Substitutions in a minibinder against a putative phage-related integrase

The chemical problem at this site is to cover exposed nonpolar side chains while accommodating the polar and charged groups right beside them. The target is a putative phage-related integrase from Bacillota, possibly just one domain of it, and the binder is a 66-residue minibinder that meets it with two helices. Nothing here was measured at the bench: all structures and effects on binding are computed predictions.

Target sequence: MQIKNSTKLLLKYDVYARLLKDYLSLDEFNNLSPLTISSRRLTIVSFMNYLGDNGVASIYNCNQKNVTNYLISICNLASSTISGRTFILRHFFNYLYNASYIMYSGNEFYHFIHLMKLDG

Starting binder: SEIETKQKFMIKILDAVLYMLNYMKLSDKQRQAVSDWVDILEDLVDDQGLANKEIIDKIKEARSLL

The two are predicted to dock like this:
């Protein structure tokens, strides 16, 4: 039997568990490949763990500074990885905005990130 | 180093800010959003000890265009 690998990222903070489930259960995900869904889950869990590790204990307190600082914290990753995570976070922030968790939409955040020259 | 990598990343962000301010027609709402983001970037530079001459100069340039 292959040893169960724990490389699938675990959510560290239970406060985010329901929100993660709700986001990944959106109807628009029904046509996405398992690989795409897994990639989105990885990004969102990575971000949620970052929030908790940095003392953000409620999604209602999540803001554009948190996202910018998260991207800085992963700046060693490949440009394509950072771009993919930024796209996923923009989508997540649009969901948060539409669900009235936050005051700024992901389109506002994506507009600034889209103009960054991340490709090296 | 990790600091140098973060500084390079911050410079890319600031270059995008400067591009928007110099070459795009921004509505008043968009201009305020850019101003807010510059405040956040300056805060993060201070918090993480990322200041260098280039970063400081680019922040000053961005504020002069706002």
């Amino acid at each position: 039997m292959q040893i169960k690998n724990s490389t699938k990222l675990l959510l560290k903070y239970d406060v985010y568990a329901r929100l993660l489930k709700d986001y990944l259960s959106l109807d628009e995900f029904n046509n996405l490949s398992p690989l795409t869904i897994s990639s989105r889950r990885l990004t969102i869990v990575s971000f949620m763990n970052y929030l908790g590790d940095n003392g953000v204990a409620s999604i209602y307190n999540c803001n554009q500074k948190n996202v910018t600082n998260y991207l800085i914290s992963i700046c060693n990753l490949a440009s394509s990885t950072i771009s993919g995570r930024t796209f996923i976070l923009r989508h997540f922030f649009n969901y948060l905005y539409n669900a009235s968790y936050i005051m700024y939409s992901g389109n506002e955040f994506y507009h600034f990130i889209h103009l960054m020259k991340l490709d090296g | 180093s990790e600091i140098e990598t973060k500084q390079k990343f911050m410079i890319k962000i600031l270059d995008a800010v400067l591009y928007m301010l110099n070459y795009m027609k921004l509505s008043d709402k968009q201009r305020q959003a850019v101003s807010d983001w510059v405040d956040i970037l300056e805060d993060l530079v201070d918090d993480q000890g990322l200041a260098n001459k280039e970063i400081i100069d680019k922040i000053k340039e961005a504020r002069s265009l706002l």

At the outset, binder helix 1 lies along a largely hydrophobic stretch that includes target L71, I72, C75, F112, L115 and M116. Helix 2 faces the more polar target Q64, K65, T68 and N69. Each design is made from, and compared with, the best one so far, which I call the reference. Substitutions always refer to the binder.

1. M20→F leaves predicted binding essentially unchanged. The methionine in helix 1 rests against target F112 and L115, whereas the phenylalanine lies against target H111 instead. Trading one set of contacts for another seems to come out even, so the reference keeps M20.

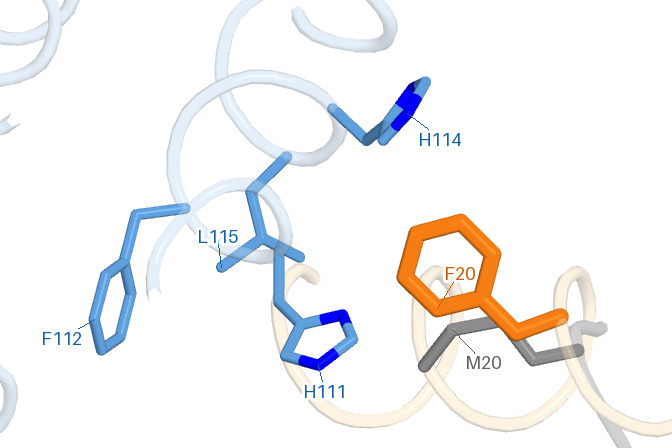
M20→F near target H111, F112 and L115, with the old side chain in gray, the new one in orange and target residues in blue. Each close-up shows one of several predicted models, with close polar atoms joined by dashes; the text goes by what most predictions agree on, which may be fewer bonds.

2. K6→V with F9→S is computed to be strongly unfavorable. In helix 1, K6 lies across target I72 and C75, and F9 sits among target L71, I72, C75, I82 and M116. The variant cannot be placed reliably, so its contacts are unknown. Both side chains get shorter and serine is polar, which probably leaves this greasy patch poorly covered, but the blame cannot be divided. Neither is kept.

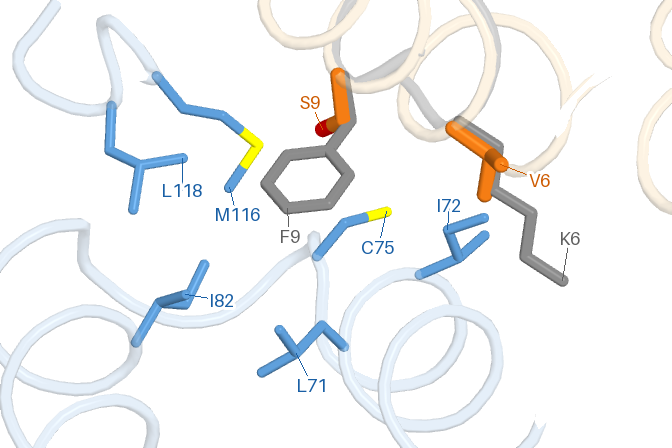
K6→V and F9→S laid onto the earlier design's pose, near target L71, I72, C75, I82 and M116.

3. K12→R with K29→M performs about like the reference in silico. K12 in helix 1 only grazes the target from M116 to G120, and arginine similarly brushes target S79, M116, L118 and D119. In helix 2, position 29 has just a marginal contact with target E108, whether lysine or methionine. Both positions look peripheral, and the lysines stay.

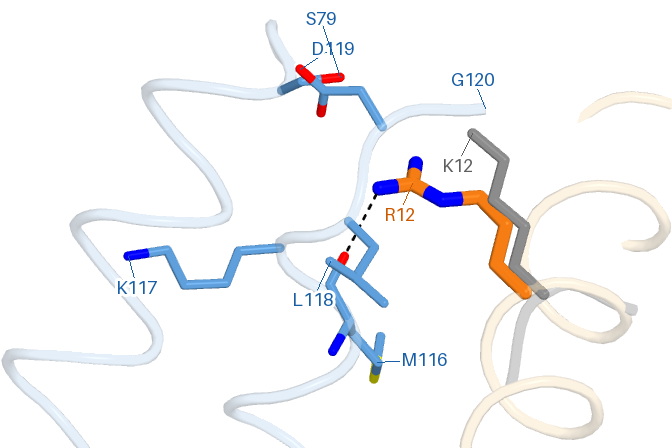
K12→R beside target S79, M116, L118 and D119.

4. With L44→Q, predicted binding is reduced. This helix 2 leucine fits against target K65, T68, N69 and I72, and no dependable pose emerges for the glutamine variant. Although most of those neighbors are polar, they also present carbon surface, such as the lysine stem and threonine methyl, which leucine presumably covers better than an amide does. L44 remains.

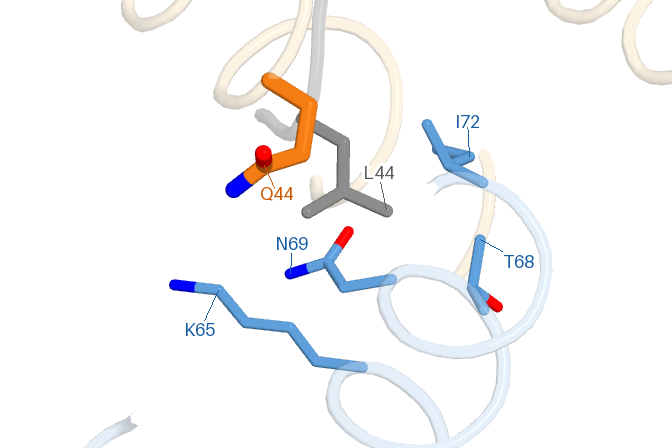
L44→Q among target K65, T68, N69 and I72.

5. F9→L underperforms in silico. The phenyl ring spans target L71, I72, C75, I82 and M116, while with leucine the binder's placement becomes uncertain. Since leucine is also nonpolar, the result suggests that size or shape matters here as well as hydrophobicity. The substitution is dropped.

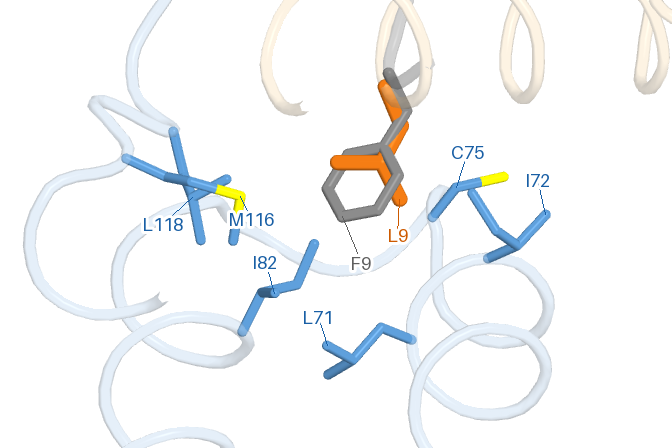
F9→L with target L71, I72, C75, I82 and M116.

6. On making W37→A, the modelled interface deteriorates. The helix 2 tryptophan hydrogen-bonds to target T68 and leans on target F112. The alanine variant has no trustworthy pose to inspect, but a methyl group offers neither a hydrogen-bond donor nor a broad face, and either loss could matter. The starting design is still the reference.

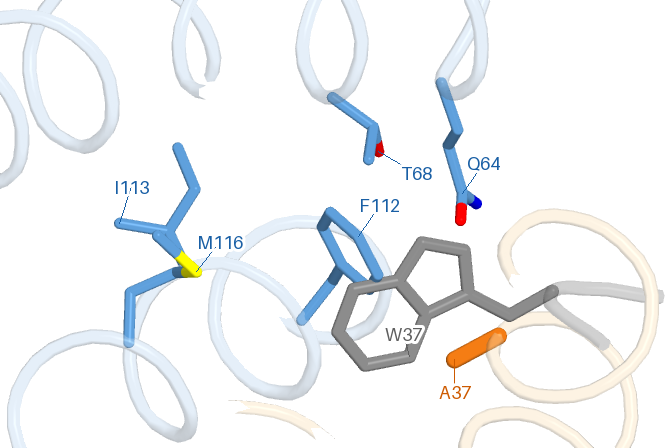
W37→A near target Q64, T68 and F112.

7. W37→Y is computed to be favorable. Tyrosine preserves both the hydrogen bond to target T68 and the contact with target F112, and it also nestles against T68 itself. A smaller aromatic with a polar tip seems to fit this boundary between polar and nonpolar surface more snugly. This design becomes the reference.

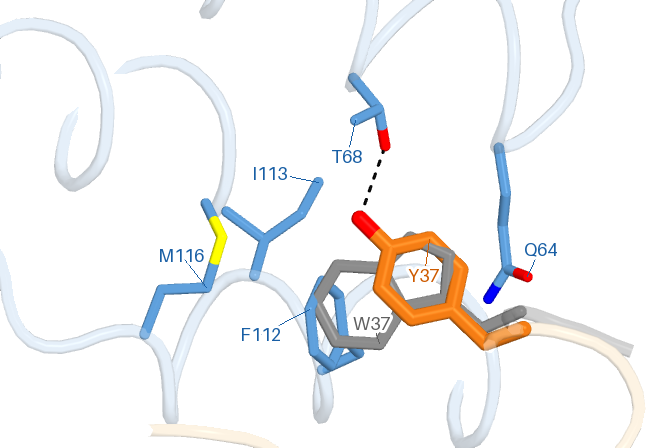
W37→Y alongside target Q64, T68 and F112.

8. For F9→I, predicted binding is reduced. Isoleucine still meets target L71, I72 and C75 but does not reach target I82, which phenylalanine touches in this reference. That shorter reach is a plausible cost, and the reference retains F9.

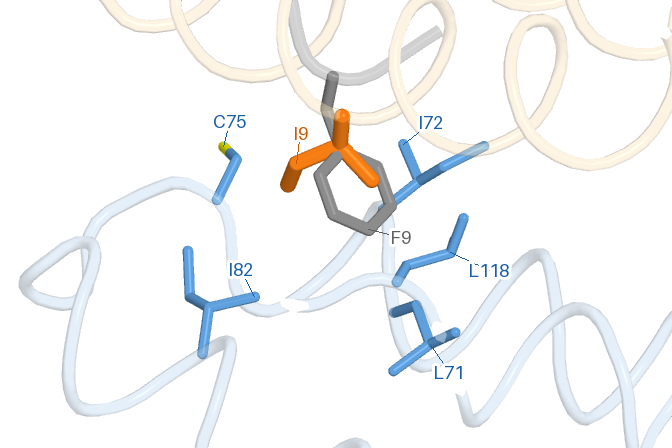
F9→I facing target L71, I72, C75 and I82.

9. Y37→L underperforms the reference in silico. Leucine holds on to target F112 but gives up both the hydrogen bond and the packing with target T68. Elsewhere, binder M10 picks up target I72, while binder L44 loses target K65 and binder Q48 loses its hydrogen bond to target N69. Taken with the alanine result, this suggests that engaging T68 helps seat helix 2. Y37 stays.

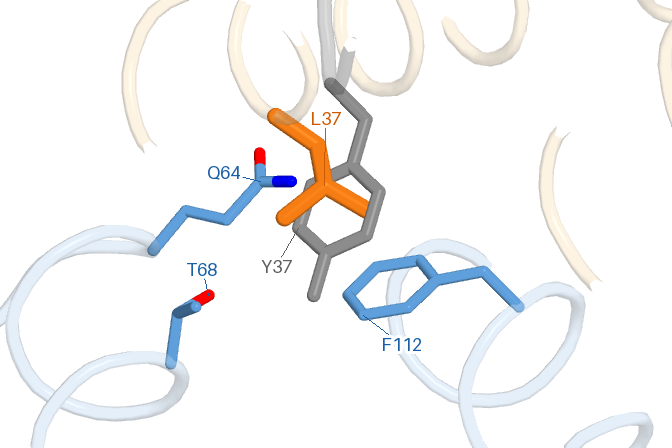
Y37→L with target Q64, T68 and F112.

10. I13→F makes the modelled interface deteriorate sharply. The helix 1 isoleucine contacts target M116. Phenylalanine keeps that and adds target T68, L71 and I72, and binder K29 now touches target E108. These gains do not explain the result. The ring may crowd a space suited to something smaller, and it is not carried forward.

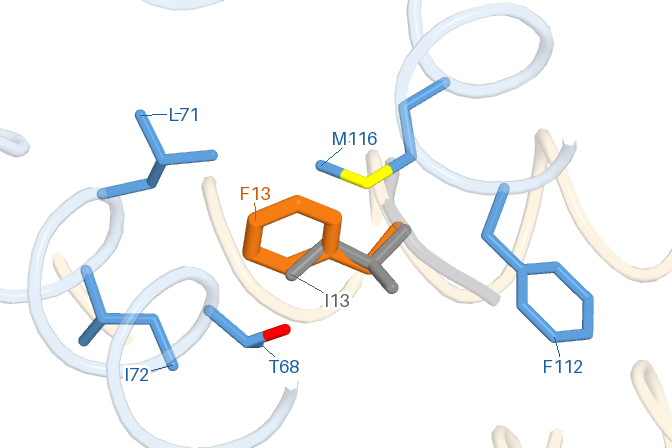
I13→F among target T68, L71, I72 and M116.

11. With K6→L, predicted binding is greatly reduced. Lysine lies over target I72 and C75, so a hydrophobic replacement might look natural, yet the variant has no well-defined pose. Lysine can cover nonpolar surface with its slender stem while leaving its charge in water. Branched leucine, like the valine in design 2, may be unable to match that, although the contacts do not settle the cause. K6 is retained.

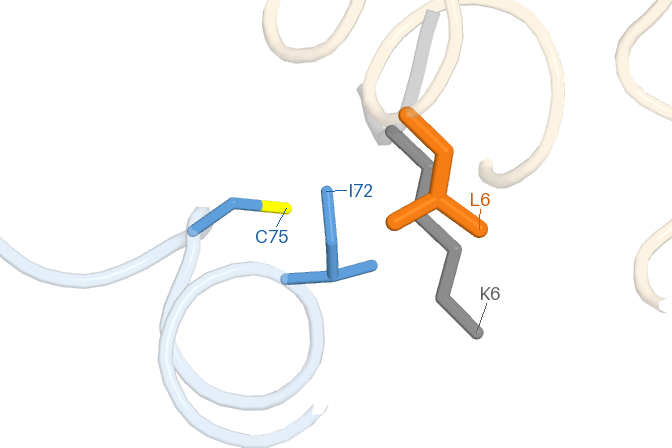
K6→L next to target I72 and C75.

12. Y19→Q is computed to be about neutral. Neither side chain at this helix 1 position makes a persistent contact with the target, so there is apparently little to gain or lose at the interface. The reference keeps its tyrosine.

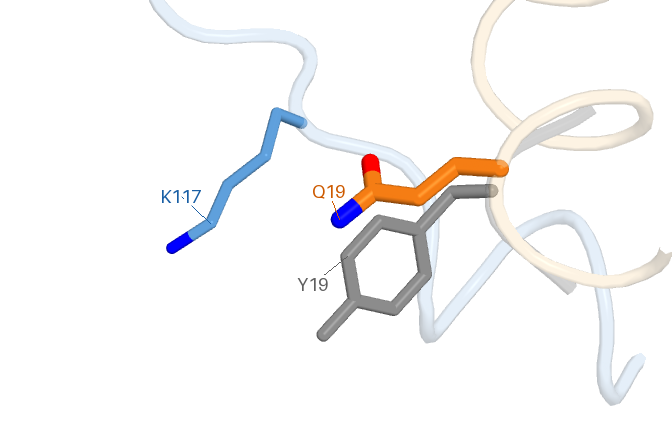
Y19→Q with target K117.

13. With Q48→H, predicted binding is improved. The helix 2 glutamine hydrogen-bonds to target N69, and histidine does the same while laying its ring against target I72. Binder L44 also regains contact with I72. An imidazole offers both polar nitrogens and a flat face, which likely suits a spot where an amide adjoins a hydrophobic side chain. The new reference carries Y37 and H48.

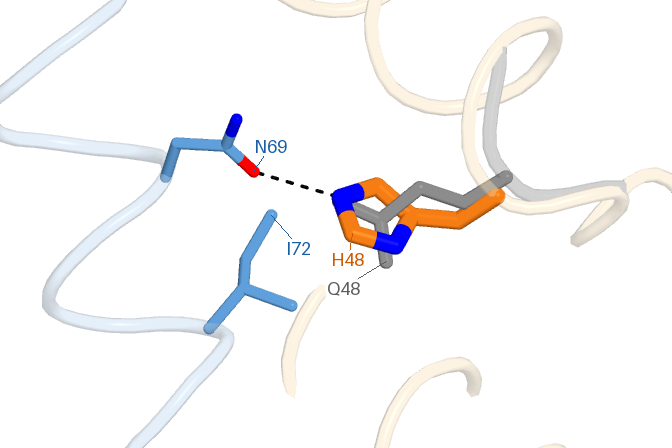
Q48→H beside target N69 and I72.

14. After D47→E, predicted binding is essentially unchanged. Both acids form a salt bridge from helix 2 to target K65, whose flexibility probably absorbs the extra methylene. The reference stays with aspartate.

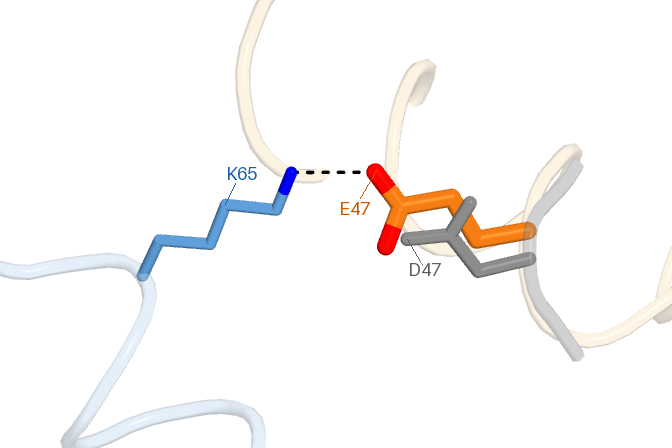
D47→E opposite target K65.

15. K12→E with H48→L is computed to be unfavorable. Position 12 stays marginal, going from light contact with target S79 and M116 to L118 to light contact with target L118 and G120. Leucine at 48 still touches target I72 but cannot hydrogen-bond to target N69. Binder M20 also loses target H111, and binder L44 loses I72. The missing hydrogen bond is a reasonable suspect, but the charge reversal at 12 could contribute too. Both are discarded.

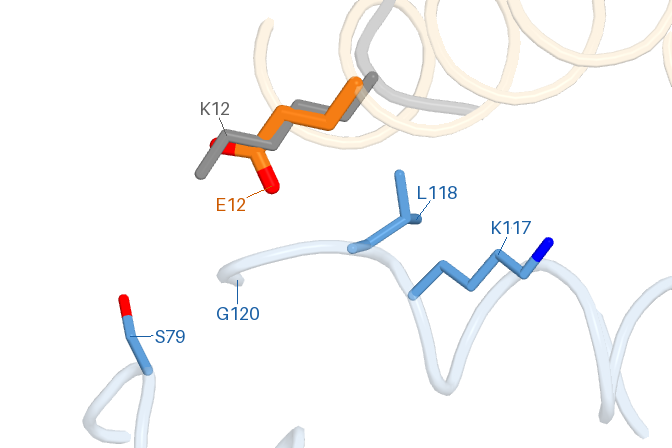
K12→E near target S79, K117, L118 and G120.

16. F9→Y underperforms in silico. Tyrosine contacts target L71, I72 and C75, but not target I82 or M116, which phenylalanine reaches. The added hydroxyl may be awkward in these nonpolar surroundings and push the ring into a different position. F9 remains in the reference.

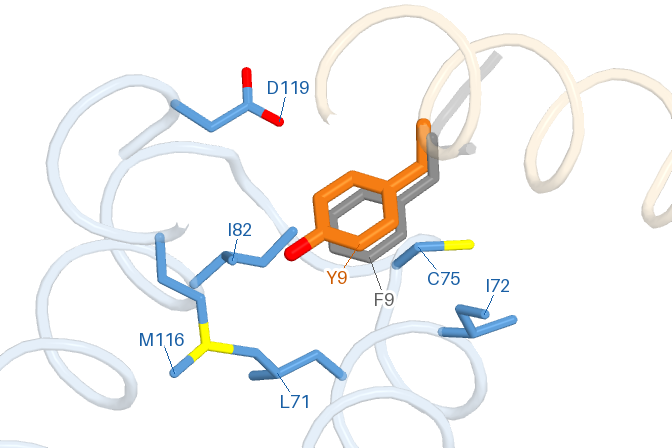
F9→Y with target L71, I72, C75, I82 and M116.

17. I40→Y is computed to be strongly unfavorable. The helix 2 isoleucine sits against target Q64 and K65. Tyrosine contacts target K65 and T68 and hydrogen-bonds to the K65 backbone and to target N69, but the whole binder shifts. Binder E2 and Y19 gain target N76 and L118, respectively, while binder F9 loses target I72, and binder I13 and A16 lose target M116. The new hydrogen bonds apparently do not pay for disturbing the hydrophobic face of helix 1, so I40 stays.

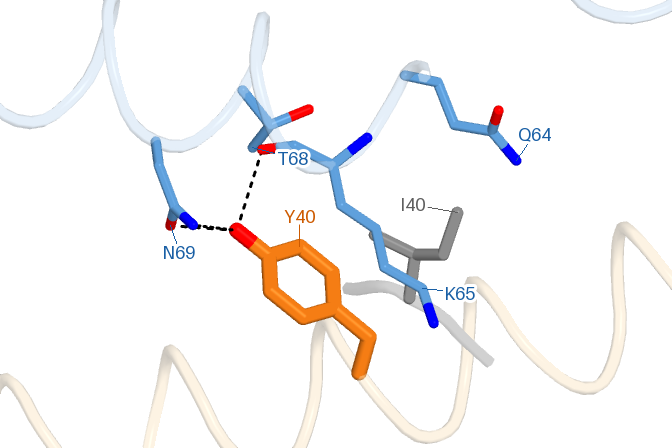
I40→Y near target Q64, K65, T68 and N69.

18. T5→K with F9→I outperforms the reference in silico. Early in helix 1, T5 touches only target C75 in this reference. Lysine keeps that contact and both lies against and hydrogen-bonds to target N76 in the same loop, and binder E2 gains a hydrogen bond to N76 too. I9 retains target L71, I72 and C75 but loses target I82 and M116, and binder L44 loses I72. Because F9→I alone underperformed, the N76 contacts are a tempting explanation. However, T5→K is never tested alone and the reference has since acquired H48, so neither substitution can be given the credit. Both enter the reference.

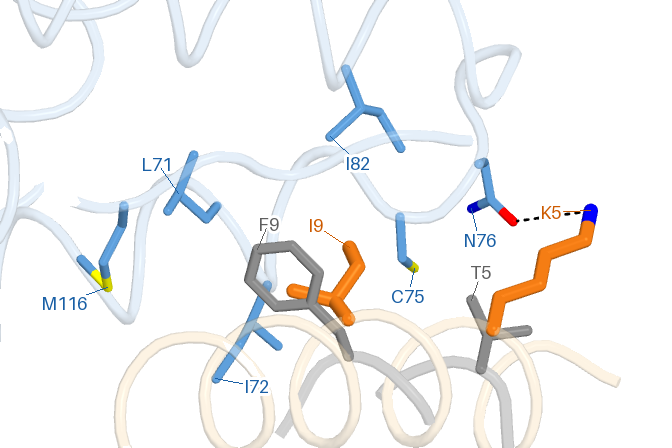
T5→K and F9→I with target L71, I72, C75, N76, I82 and M116.

19. I13→L leaves the modelled interface about as good as before. By now isoleucine only skims target T68, L71 and M116, and leucine skims T68 and L71. Binder L44 gains target N69 and I72, with no clear overall benefit. A residue of the same size seems acceptable where phenylalanine was not, and I13 is kept.

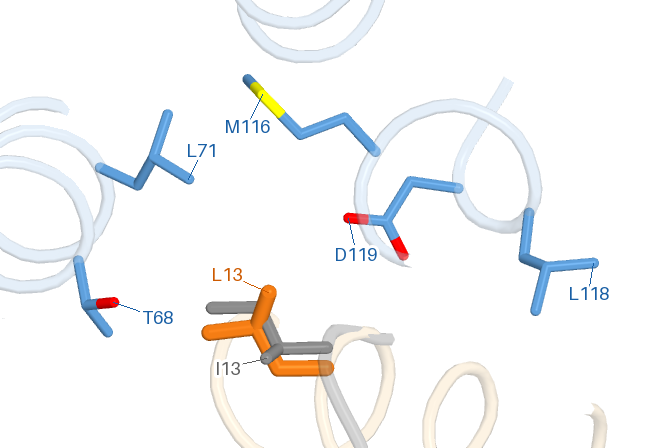
I13→L near target T68, L71 and M116.

The best design overall is design 18, which carries T5→K, F9→I, W37→Y and Q48→H. It greatly outperforms the starting binder in silico, and its interface is predicted with confidence.

Final binder: SEIEKKQKIMIKILDAVLYMLNYMKLSDKQRQAVSDYVDILEDLVDDHGLANKEIIDKIKEARSLL

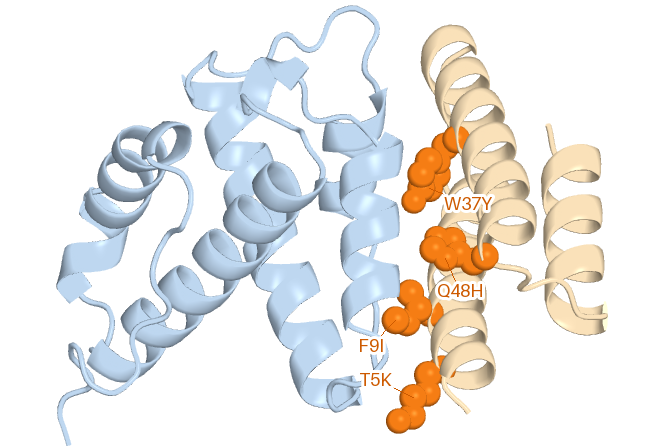
The whole final complex, with the target in pale blue, the binder in pale orange and side chains that differ from the start as orange spheres.

On helix 1, the predictions favor lysine at binder position 6 over target I72 and C75, and a nonpolar residue at 9 against target L71, I72 and C75. Phenylalanine beats every single substitution tried at 9, and isoleucine comes out ahead only in the design that also has K5, where binder K5 and E2 hydrogen-bond to target N76. Position 13 is best kept medium-sized and aliphatic. Binder A16, M20 and M24 complete the cover of target M116, F112 and L115.

On helix 2, the predictions favor rings that can both pack and hydrogen-bond: tyrosine at 37 for target T68, and histidine at 48 for target N69 and I72. Between them belong aliphatic I40 and L44, against the region of target K65, and an acid of either length at 47 to pair with its charge.

The models argue against bulky aromatics at binder positions 13 and 40, branched hydrophobes at 6, polar groups at 9 and 44, and side chains that cannot hydrogen-bond at 37 and probably 48. Positions 12, 19 and 29 lie at the margins and show no predicted gain from the substitutions tried.